Researcher: The target is a lipoate-protein ligase from the TACK group, possibly just one domain of it: MIGSVDVVQSGSALYKAKKGLIKIKLEVDEGRIKDLRIEGDFFFYPEDRLWDLEKNLVGCKVEVEELTQRIAEFYKSNDISSPGVKPEDFAKAIILAAKSVAV

The starting binder is an antibody Fv, numbered sequentially along each chain: VH: QITLKESGPTLVKPTQTLTLTCTFSGFSLSTSVVDVSWIRQPPGKALEWLALIREGGSKLNNPSLKSRLTVTKDTSKNQVVLTMTNMDPVDTATYYCARAKFRPEFDYWGQGTLVTVSS VL: DIQMTQSPSSLSTSVGDRVTITCRASQGIKKFLAWYQQKPGKAPKLLIYEISKLQSGVASRFSGSGSGTDFTFTISSLQPEDVATYFCQQSFSSSITFGQGTKLEIK

In silico complex, binder last:
């Protein structure tokens, strides 16, 4: 058997940012994001780009540094405005969701 | 048994507003984490995605039709409603509602309803 | 929008034959590719999601493969009940799009 590559694990988290609540639903395969949904109560403009962010992060390692870098690059490329919520907040929320898989 | 059923008028005149209702049976919109989408198919042509409303209420619309579409959800009635303004004969199609869970892979579809737009 | 182009637009073949249908995306869509079957007068039925994963209740003669922009749908041994139109769908972008369909008939 090849390790855990055949087992998809699901996790979720609520993460409190400075001005908002980030809700993550996450599926992880072999340490990488398989599927991701980002919801919650926060400002994110343009709103449609949140969908694109979810898809952009599929395949990323579940590591705070890589995620923060990728999300920051996404912000720059798409002129994202999210007062009170930073790329690091999404990265931490995803890490928190990944830890809940053990539950 | 999960089922979805589209209901509404089958004949609409040009410039009128179409309102279609998707009613769910076999699960509850209020307790289920599902998304609902509207998709149409003109006779003999490809499927065209119209809109999607997520479990939490956020919405996506086909950009080419965005100004004409409104999707709402009434969880107490287990229904999702599509409104499409300024109907034209080119909008004649079978209209489907469909369900997705985590991703918009539509695992359950209604039977569809043919809407004809003509004078 | 991401355009999904299928090939061929139609084909006619014999029971027992291997059927291959291709789908090309106008840009990369990662794993966000699904295949549907639609019989005349019926709603589409999901067969394959995430390029190659078989939906529950779908026969094992159906399969999918590919990556990036190029995807393939295969029926390993055509059965009479497989007469239908088949189409791909991408959900990578916020504007979901479908292929134009491939009509499959039996000689």

Where do they meet?

Modeller: These structures and binding effects are all computed, not measured, and may be mistaken. The site spans target strands carrying Lys25, Asp35, Arg37 and Glu39, and a helix carrying Trp51, Asp52, Glu54 and Lys55.

VH Asp35, VH Arg54 and VH Arg103 form salt bridges with target Arg37, Glu54 and Asp35, respectively. VH Phe102 lies on the strands, while VH Leu60 and VH Pro104 meet target Trp51. VL Phe32 and VL Phe92 rest against target Lys55, and VL Lys30 and VL Lys31 hydrogen-bond to the target backbone.

Researcher: What does VH R54Y + VH L60D do in CDR-H2?

Modeller: It is predicted to be strongly deleterious, so the parent sequence stays. Tyrosine cannot keep the arginine's salt bridge to target Glu54, and aspartate puts a charge where leucine lies against target Trp51. The variant has no reliable placement, and either loss could be responsible.

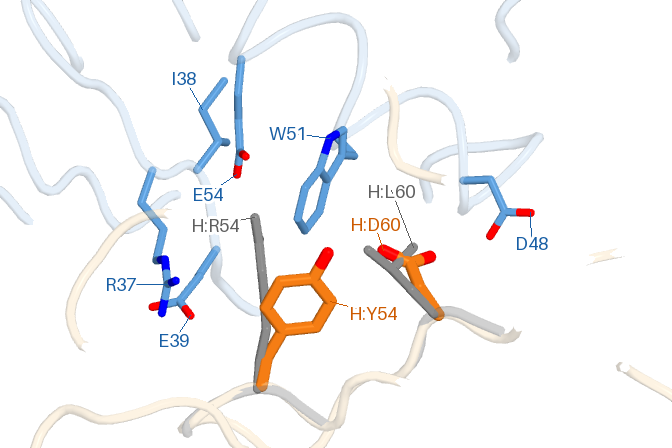
VH R54Y + VH L60D laid onto the parent pose near target Arg37, Trp51 and Glu54, with old side chains gray, new ones orange and target residues blue. Only one of the repeated predictions is pictured each time, with dashes for its possible hydrogen bonds; the description keeps to bonds found in a majority of the models.

Researcher: And VH G56K + VL F92E?

Modeller: Predicted affinity is lower. The CDR-H2 lysine reaches target Glu39 but also approaches the like-charged target Lys23. In CDR-L3, glutamate only grazes target Lys55, where phenylalanine gave it a surface to lie on. Repulsion and lost packing may both contribute.

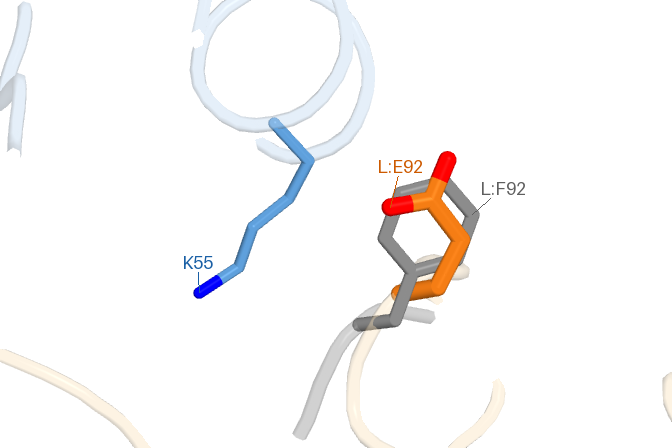
VL F92E beside target Lys55.

Researcher: What about VH G56S alone?

Modeller: The modelled interface improves, and this becomes the parent sequence. Glycine hardly reaches target Glu39, whereas serine hydrogen-bonds to it, and a small hydroxyl donor plausibly suits that carboxylate. VH Arg54 also gains a salt bridge to target Glu39, and VH Arg103 bonds to the backbone of target Lys34.

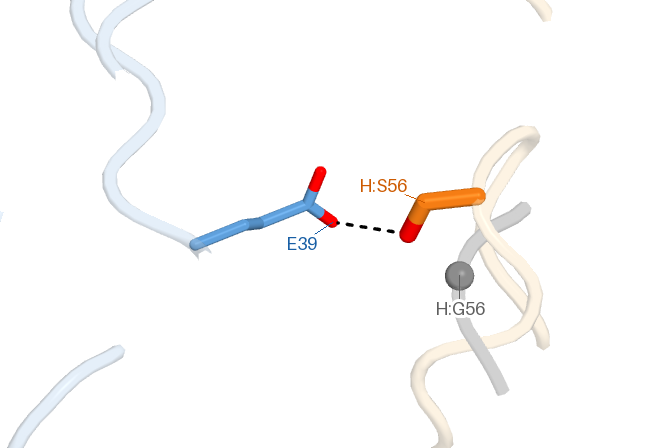
VH G56S beside target Glu39.

Researcher: Further along that loop, VH S58N + VH K59L?

Modeller: The pair is predicted to be neutral and is not kept. Asparagine hydrogen-bonds to target Glu39 just as serine does, and neither residue at VH 59 has a lasting target contact. A few contacts elsewhere lapse without evident cost.

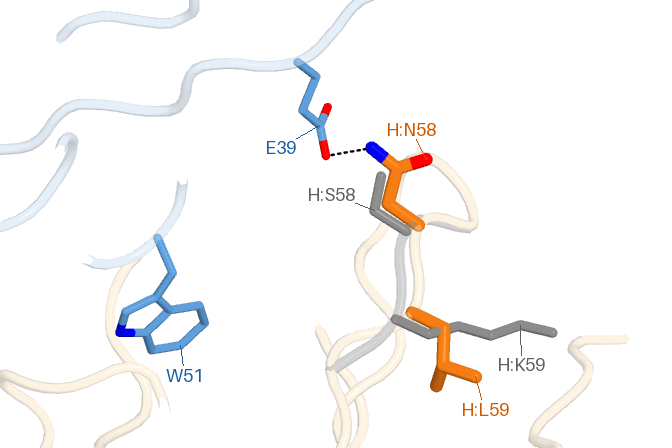
VH S58N + VH K59L with target Glu39 and Trp51.

Researcher: How does VL I96L fare in CDR-L3?

Modeller: Predicted affinity is about the same, so isoleucine stays. Neither isomer steadily touches the target here. Hydrogen bonds elsewhere reshuffle, with the backbone bond to target Arg37 passing from VH Lys101 to VH Phe102.

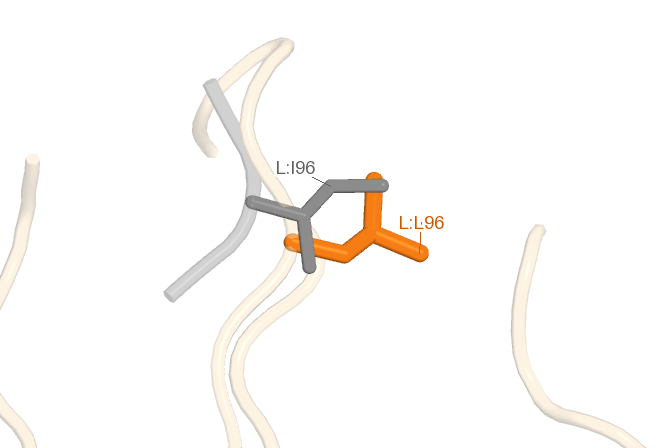
VL I96L, with no target residue close enough to draw.

Researcher: And VL S93M + VL S94R in the same loop?

Modeller: By the model, binding is about equally likely, and the parent sequence stands. Methionine makes fuller contact with target Asp52 than serine does. Arginine keeps the backbone bond to that aspartate and adds a salt bridge, but gives up serine's contact with target Trp51 and sits near positive target Arg49. The gains and costs may cancel.

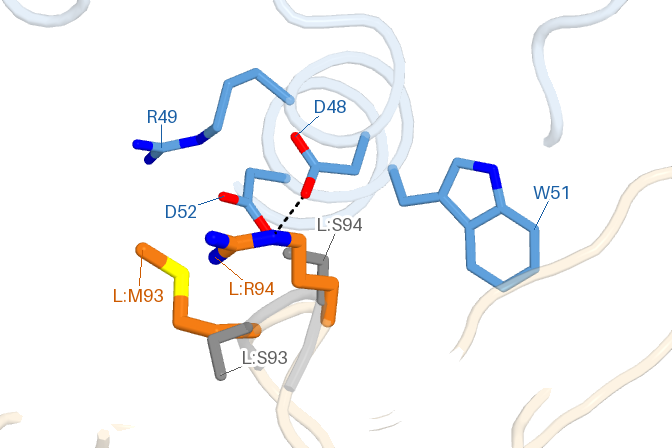
VL S93M + VL S94R among target Arg49, Trp51 and Asp52.

Researcher: What happens with VH E55M + VL S91Y?

Modeller: Together they are predicted to diminish binding. VH Glu55 in CDR-H2 has a salt bridge with target Lys25, and methionine finds no lasting contact to replace it. VL 91 merely brushes target Lys55 as either residue. The lost charge pair is the likelier cause, though it is not isolated.

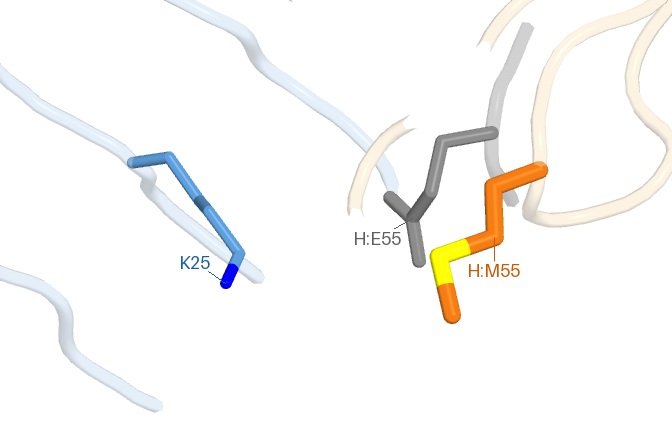
VH E55M beside target Lys25.

Researcher: What does VH R54A do by itself?

Modeller: The design is far less likely to bind, by the model, and has no dependable pose. Arginine bridges to target Glu39 and Glu54 while lying against target Arg37 and Trp51. Alanine has neither the reach nor the charge. This single mutation suggests that those contacts outweigh the arginine's closeness to positive target Arg37 and Lys55.

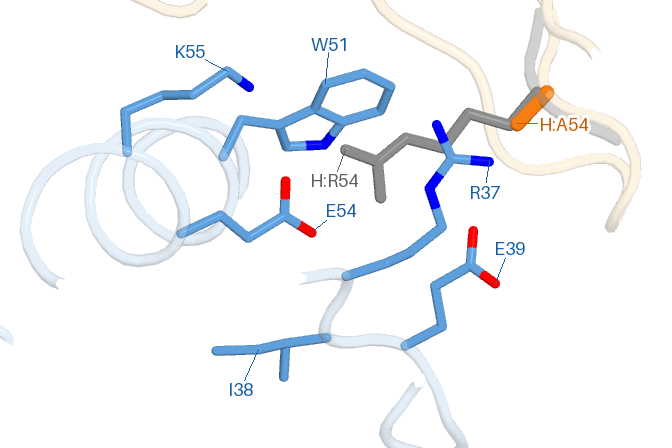
VH R54A laid onto the parent pose near target Arg37, Glu39, Trp51 and Glu54.

Researcher: How about VH A100Q + VL S95P?

Modeller: That is predicted to be beneficial, and both mutations enter the parent sequence. Neither position, in CDR-H3 and CDR-L3, holds a target contact before or after. Nearby, VL Ser93 gains a hydrogen bond to target Asp52 and VL Ser94 a backbone bond to target Arg49, while some VH contacts lapse. Proline restricts the backbone and might settle CDR-L3, but the two mutations' effects cannot be separated.

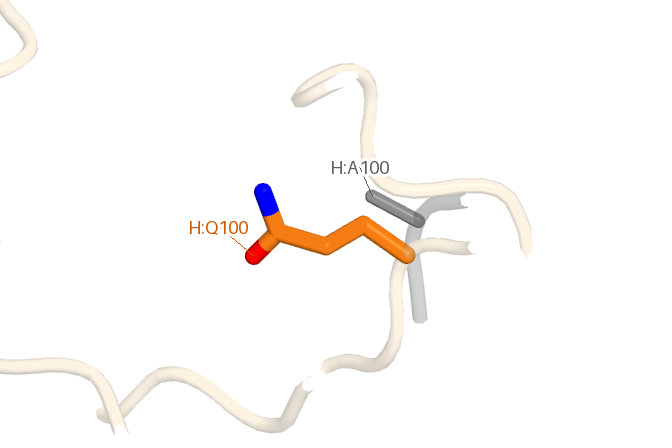
VH A100Q, with no target residue near enough to show.

Researcher: What of VL K53D + VL S91Y?

Modeller: The modelled interface deteriorates. Aspartate in CDR-L2 removes a positive charge near target Lys34, which sounds helpful, but forms no steady contact itself. Tyrosine, like serine, only skims target Trp51 and Lys55. The contacts do not explain this result.

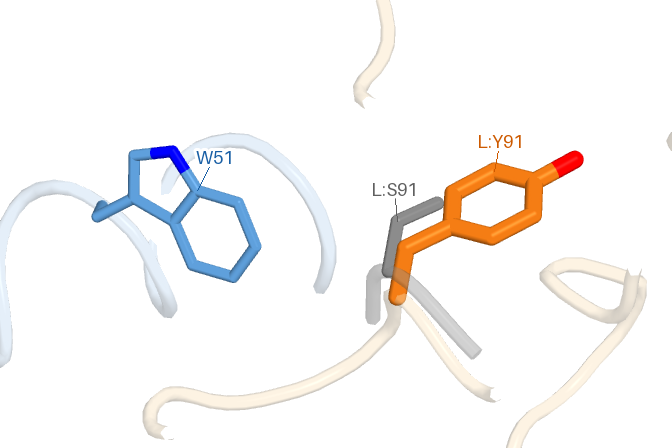
VL S91Y beside target Trp51.

Researcher: And VH D35Y + VL F92G?

Modeller: This round is predicted to be deleterious. In CDR-H1, tyrosine trades the salt bridge with target Arg37 for a hydrogen bond, and lies against that residue and target Trp51. Glycine removes the ring resting on target Lys55. The added packing apparently cannot make up for one or both losses.

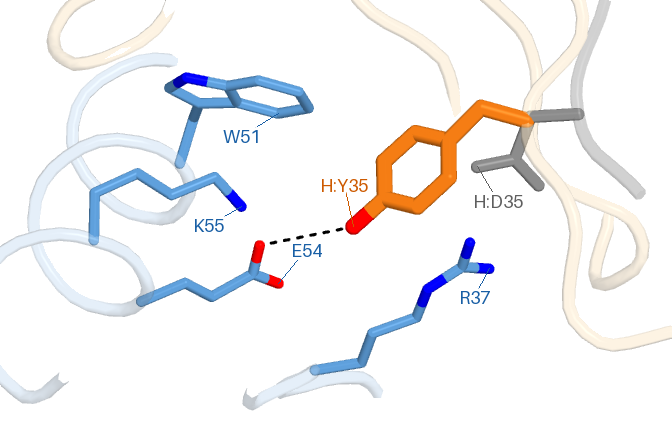
VH D35Y near target Arg37, Trp51, Glu54 and Lys55.

Researcher: What does VH R54W + VH S58R give?

Modeller: Much lower predicted affinity. Tryptophan lies against target Arg37 and Trp51, but the salt bridges to target Glu39 and Glu54 disappear, as does the hydrogen bond from VH Ser56. At VH 58, a faint contact with target Glu39 gives way to packing against target Leu50. Neither bulk nor a nearby positive charge seems to substitute for VH Arg54.

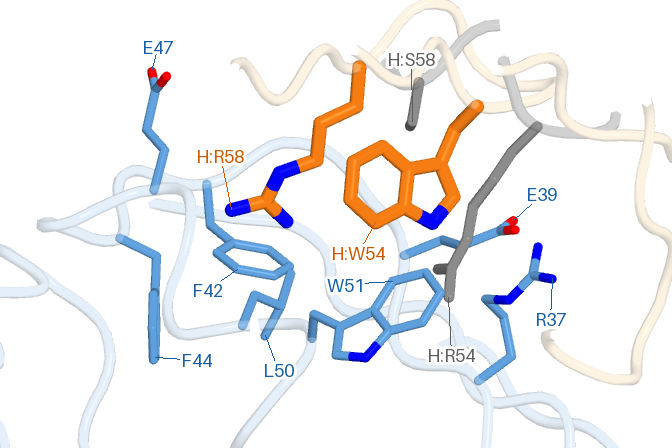
VH R54W + VH S58R near target Arg37, Glu39, Leu50 and Trp51.

Researcher: How does VL I96L behave in the current parent sequence?

Modeller: It is predicted to be neutral and is not adopted. Isoleucine now lies against target Trp51, and the similarly hydrophobic leucine does too. VH Leu52 and the VL Ser91 backbone also pick up contacts with that tryptophan, to no clear benefit.

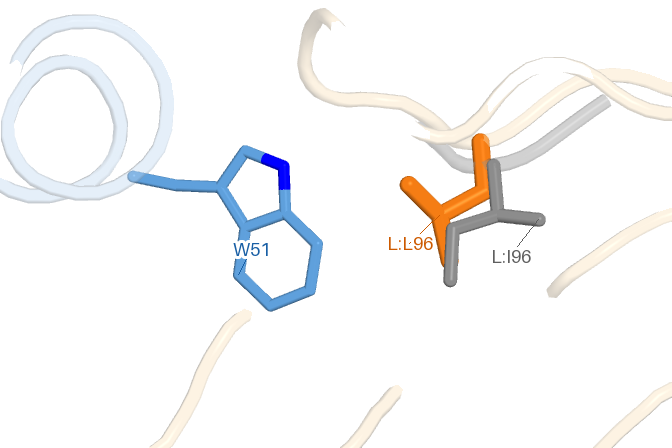
VL I96L beside target Trp51.

Researcher: And VH R54G + VL S94V?

Modeller: They are predicted to diminish binding sharply, leaving no trustworthy pose. Glycine strips away the arginine's salt bridges. Valine adds a branched side chain where serine touches target Trp51 and makes backbone bonds to target Arg49 and Asp52. Judging by VH R54A, losing arginine could be enough, so valine's effect is unknown.

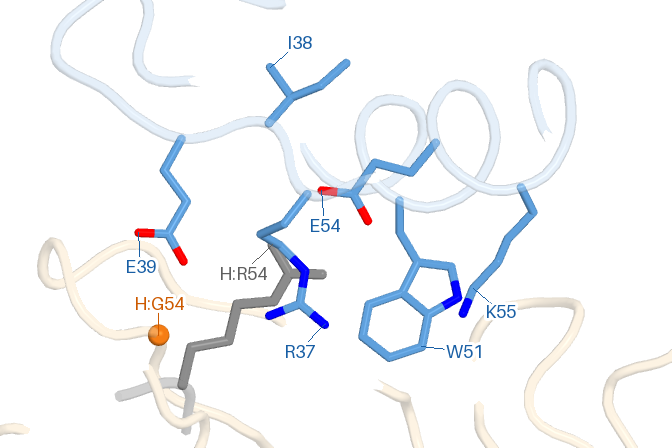
VH R54G laid onto the parent pose near target Arg37, Glu39 and Glu54.

Researcher: What about VL S91T + VL F92D?

Modeller: The modelled interface deteriorates greatly. Threonine turns a faint contact with target Lys55 into a backbone hydrogen bond, but aspartate scarcely reaches that lysine. VL Lys30 also loses its bonds to the backbone of target Asn56 and Val58. As with glutamate earlier, an acid at VL 92 forms no salt bridge; a ring against the lysine's hydrocarbon stem may suit better.

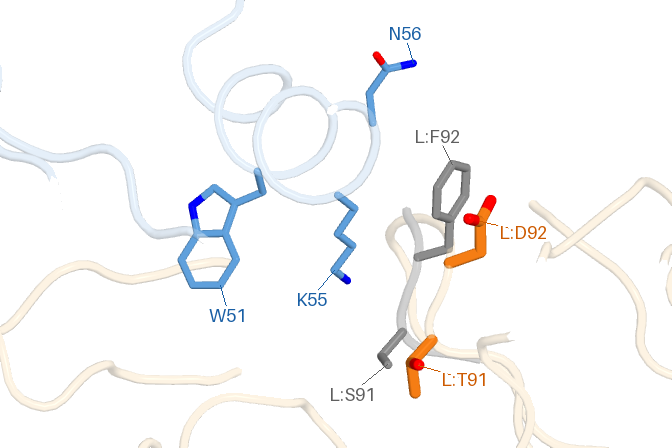
VL S91T + VL F92D with target Trp51, Lys55 and Asn56.

Researcher: How does VH L60K + VL S94G turn out?

Modeller: It is less likely to bind, by the model. Lysine keeps leucine's contact with target Trp51 but loses target Asp48. Glycine retains the backbone bond to target Asp52 while losing target Arg49 and Trp51, and VH Pro104 also leaves the tryptophan. Thinner packing around that ring may outweigh the hydrogen bonds gained elsewhere.

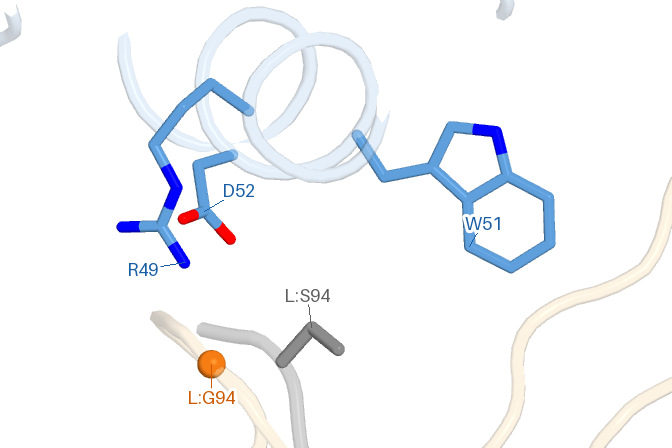
VL S94G near target Arg49, Trp51 and Asp52.

Researcher: And VH E55W + VL F92W?

Modeller: Predicted affinity is far lower, and the variant cannot be placed with confidence. One mutation removes the glutamate paired with target Lys25; the other enlarges the ring against target Lys55. Lost charge and crowding are both possible causes.

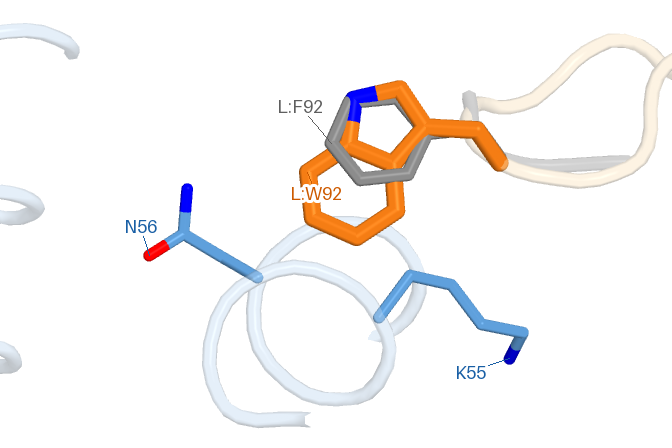
VL F92W laid onto the parent pose near target Lys55 and Asn56.

Researcher: What does VH K101G + VL I96L do?

Modeller: The pair is predicted to boost binding and is carried forward. VH 101 in CDR-H3 only grazes target Arg37 either way, and VL 96 stays against target Trp51. Elsewhere, VH Val33 settles against target Lys25 and Arg37, although VH Asp35 nears the like-charged target Glu39, and VH Arg54 loses its bridge to that glutamate and its packing with target Arg37. Since VL I96L alone is neutral in this parent sequence, glycine probably matters, alone or with leucine, perhaps by letting the loop reseat.

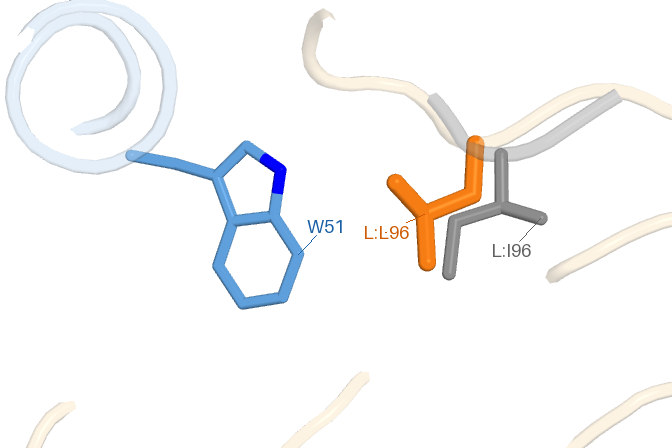
VL I96L next to target Trp51.

Researcher: Which design is best overall?

Modeller: The one carrying VH G56S + VH A100Q + VH K101G + VL S95P + VL I96L. Its predicted affinity is far higher than the starting design's, and its interface is modelled with confidence. Its sequence is: VH: QITLKESGPTLVKPTQTLTLTCTFSGFSLSTSVVDVSWIRQPPGKALEWLALIRESGSKLNNPSLKSRLTVTKDTSKNQVVLTMTNMDPVDTATYYCARQGFRPEFDYWGQGTLVTVSS VL: DIQMTQSPSSLSTSVGDRVTITCRASQGIKKFLAWYQQKPGKAPKLLIYEISKLQSGVASRFSGSGSGTDFTFTISSLQPEDVATYFCQQSFSSPLTFGQGTKLEIK

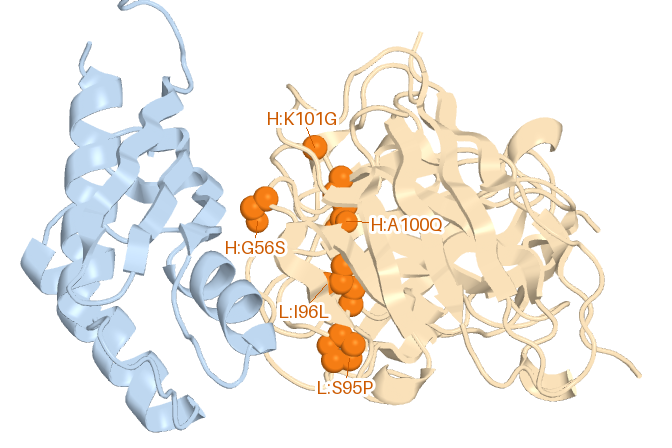
The final complex, with the target pale blue, the binder pale orange and side chains that differ from the start as orange spheres.

Researcher: So what does this target want from a binder?

Modeller: Most clearly, the predictions favor arginine at VH 54, paired with target Glu54 beside target Trp51. Every variant replacing it fares far worse. Along the strands they favor a small hydrogen-bond donor, serine, at VH 56 for target Glu39. They also favor acids at VH 35 and VH 55 for target Arg37 and Lys25, though that evidence comes from paired mutations.

On the helix, they favor nonpolar packing: VH Leu52, VH Leu60, VH Pro104 and VL Leu96 surround target Trp51, while VL Phe32 and VL Phe92 meet target Lys55. VH Phe102, VL Lys30 and VL Lys31 also carry the modelled interface, but no round tests them. Residues with little direct contact may help shape the loops, namely VH Gly101 alongside VL Leu96, and VH Gln100 together with VL Pro95.

The predictions disfavor acids, glycine or tryptophan at VL 92, larger residues at VL 91, and charges at VH 60, though each appears only with a second mutation. They also caution against choosing by charge alone: acids placed near target Lys34 or Lys55 form no salt bridge, so preserving the existing charge pairs and packing is the safer course.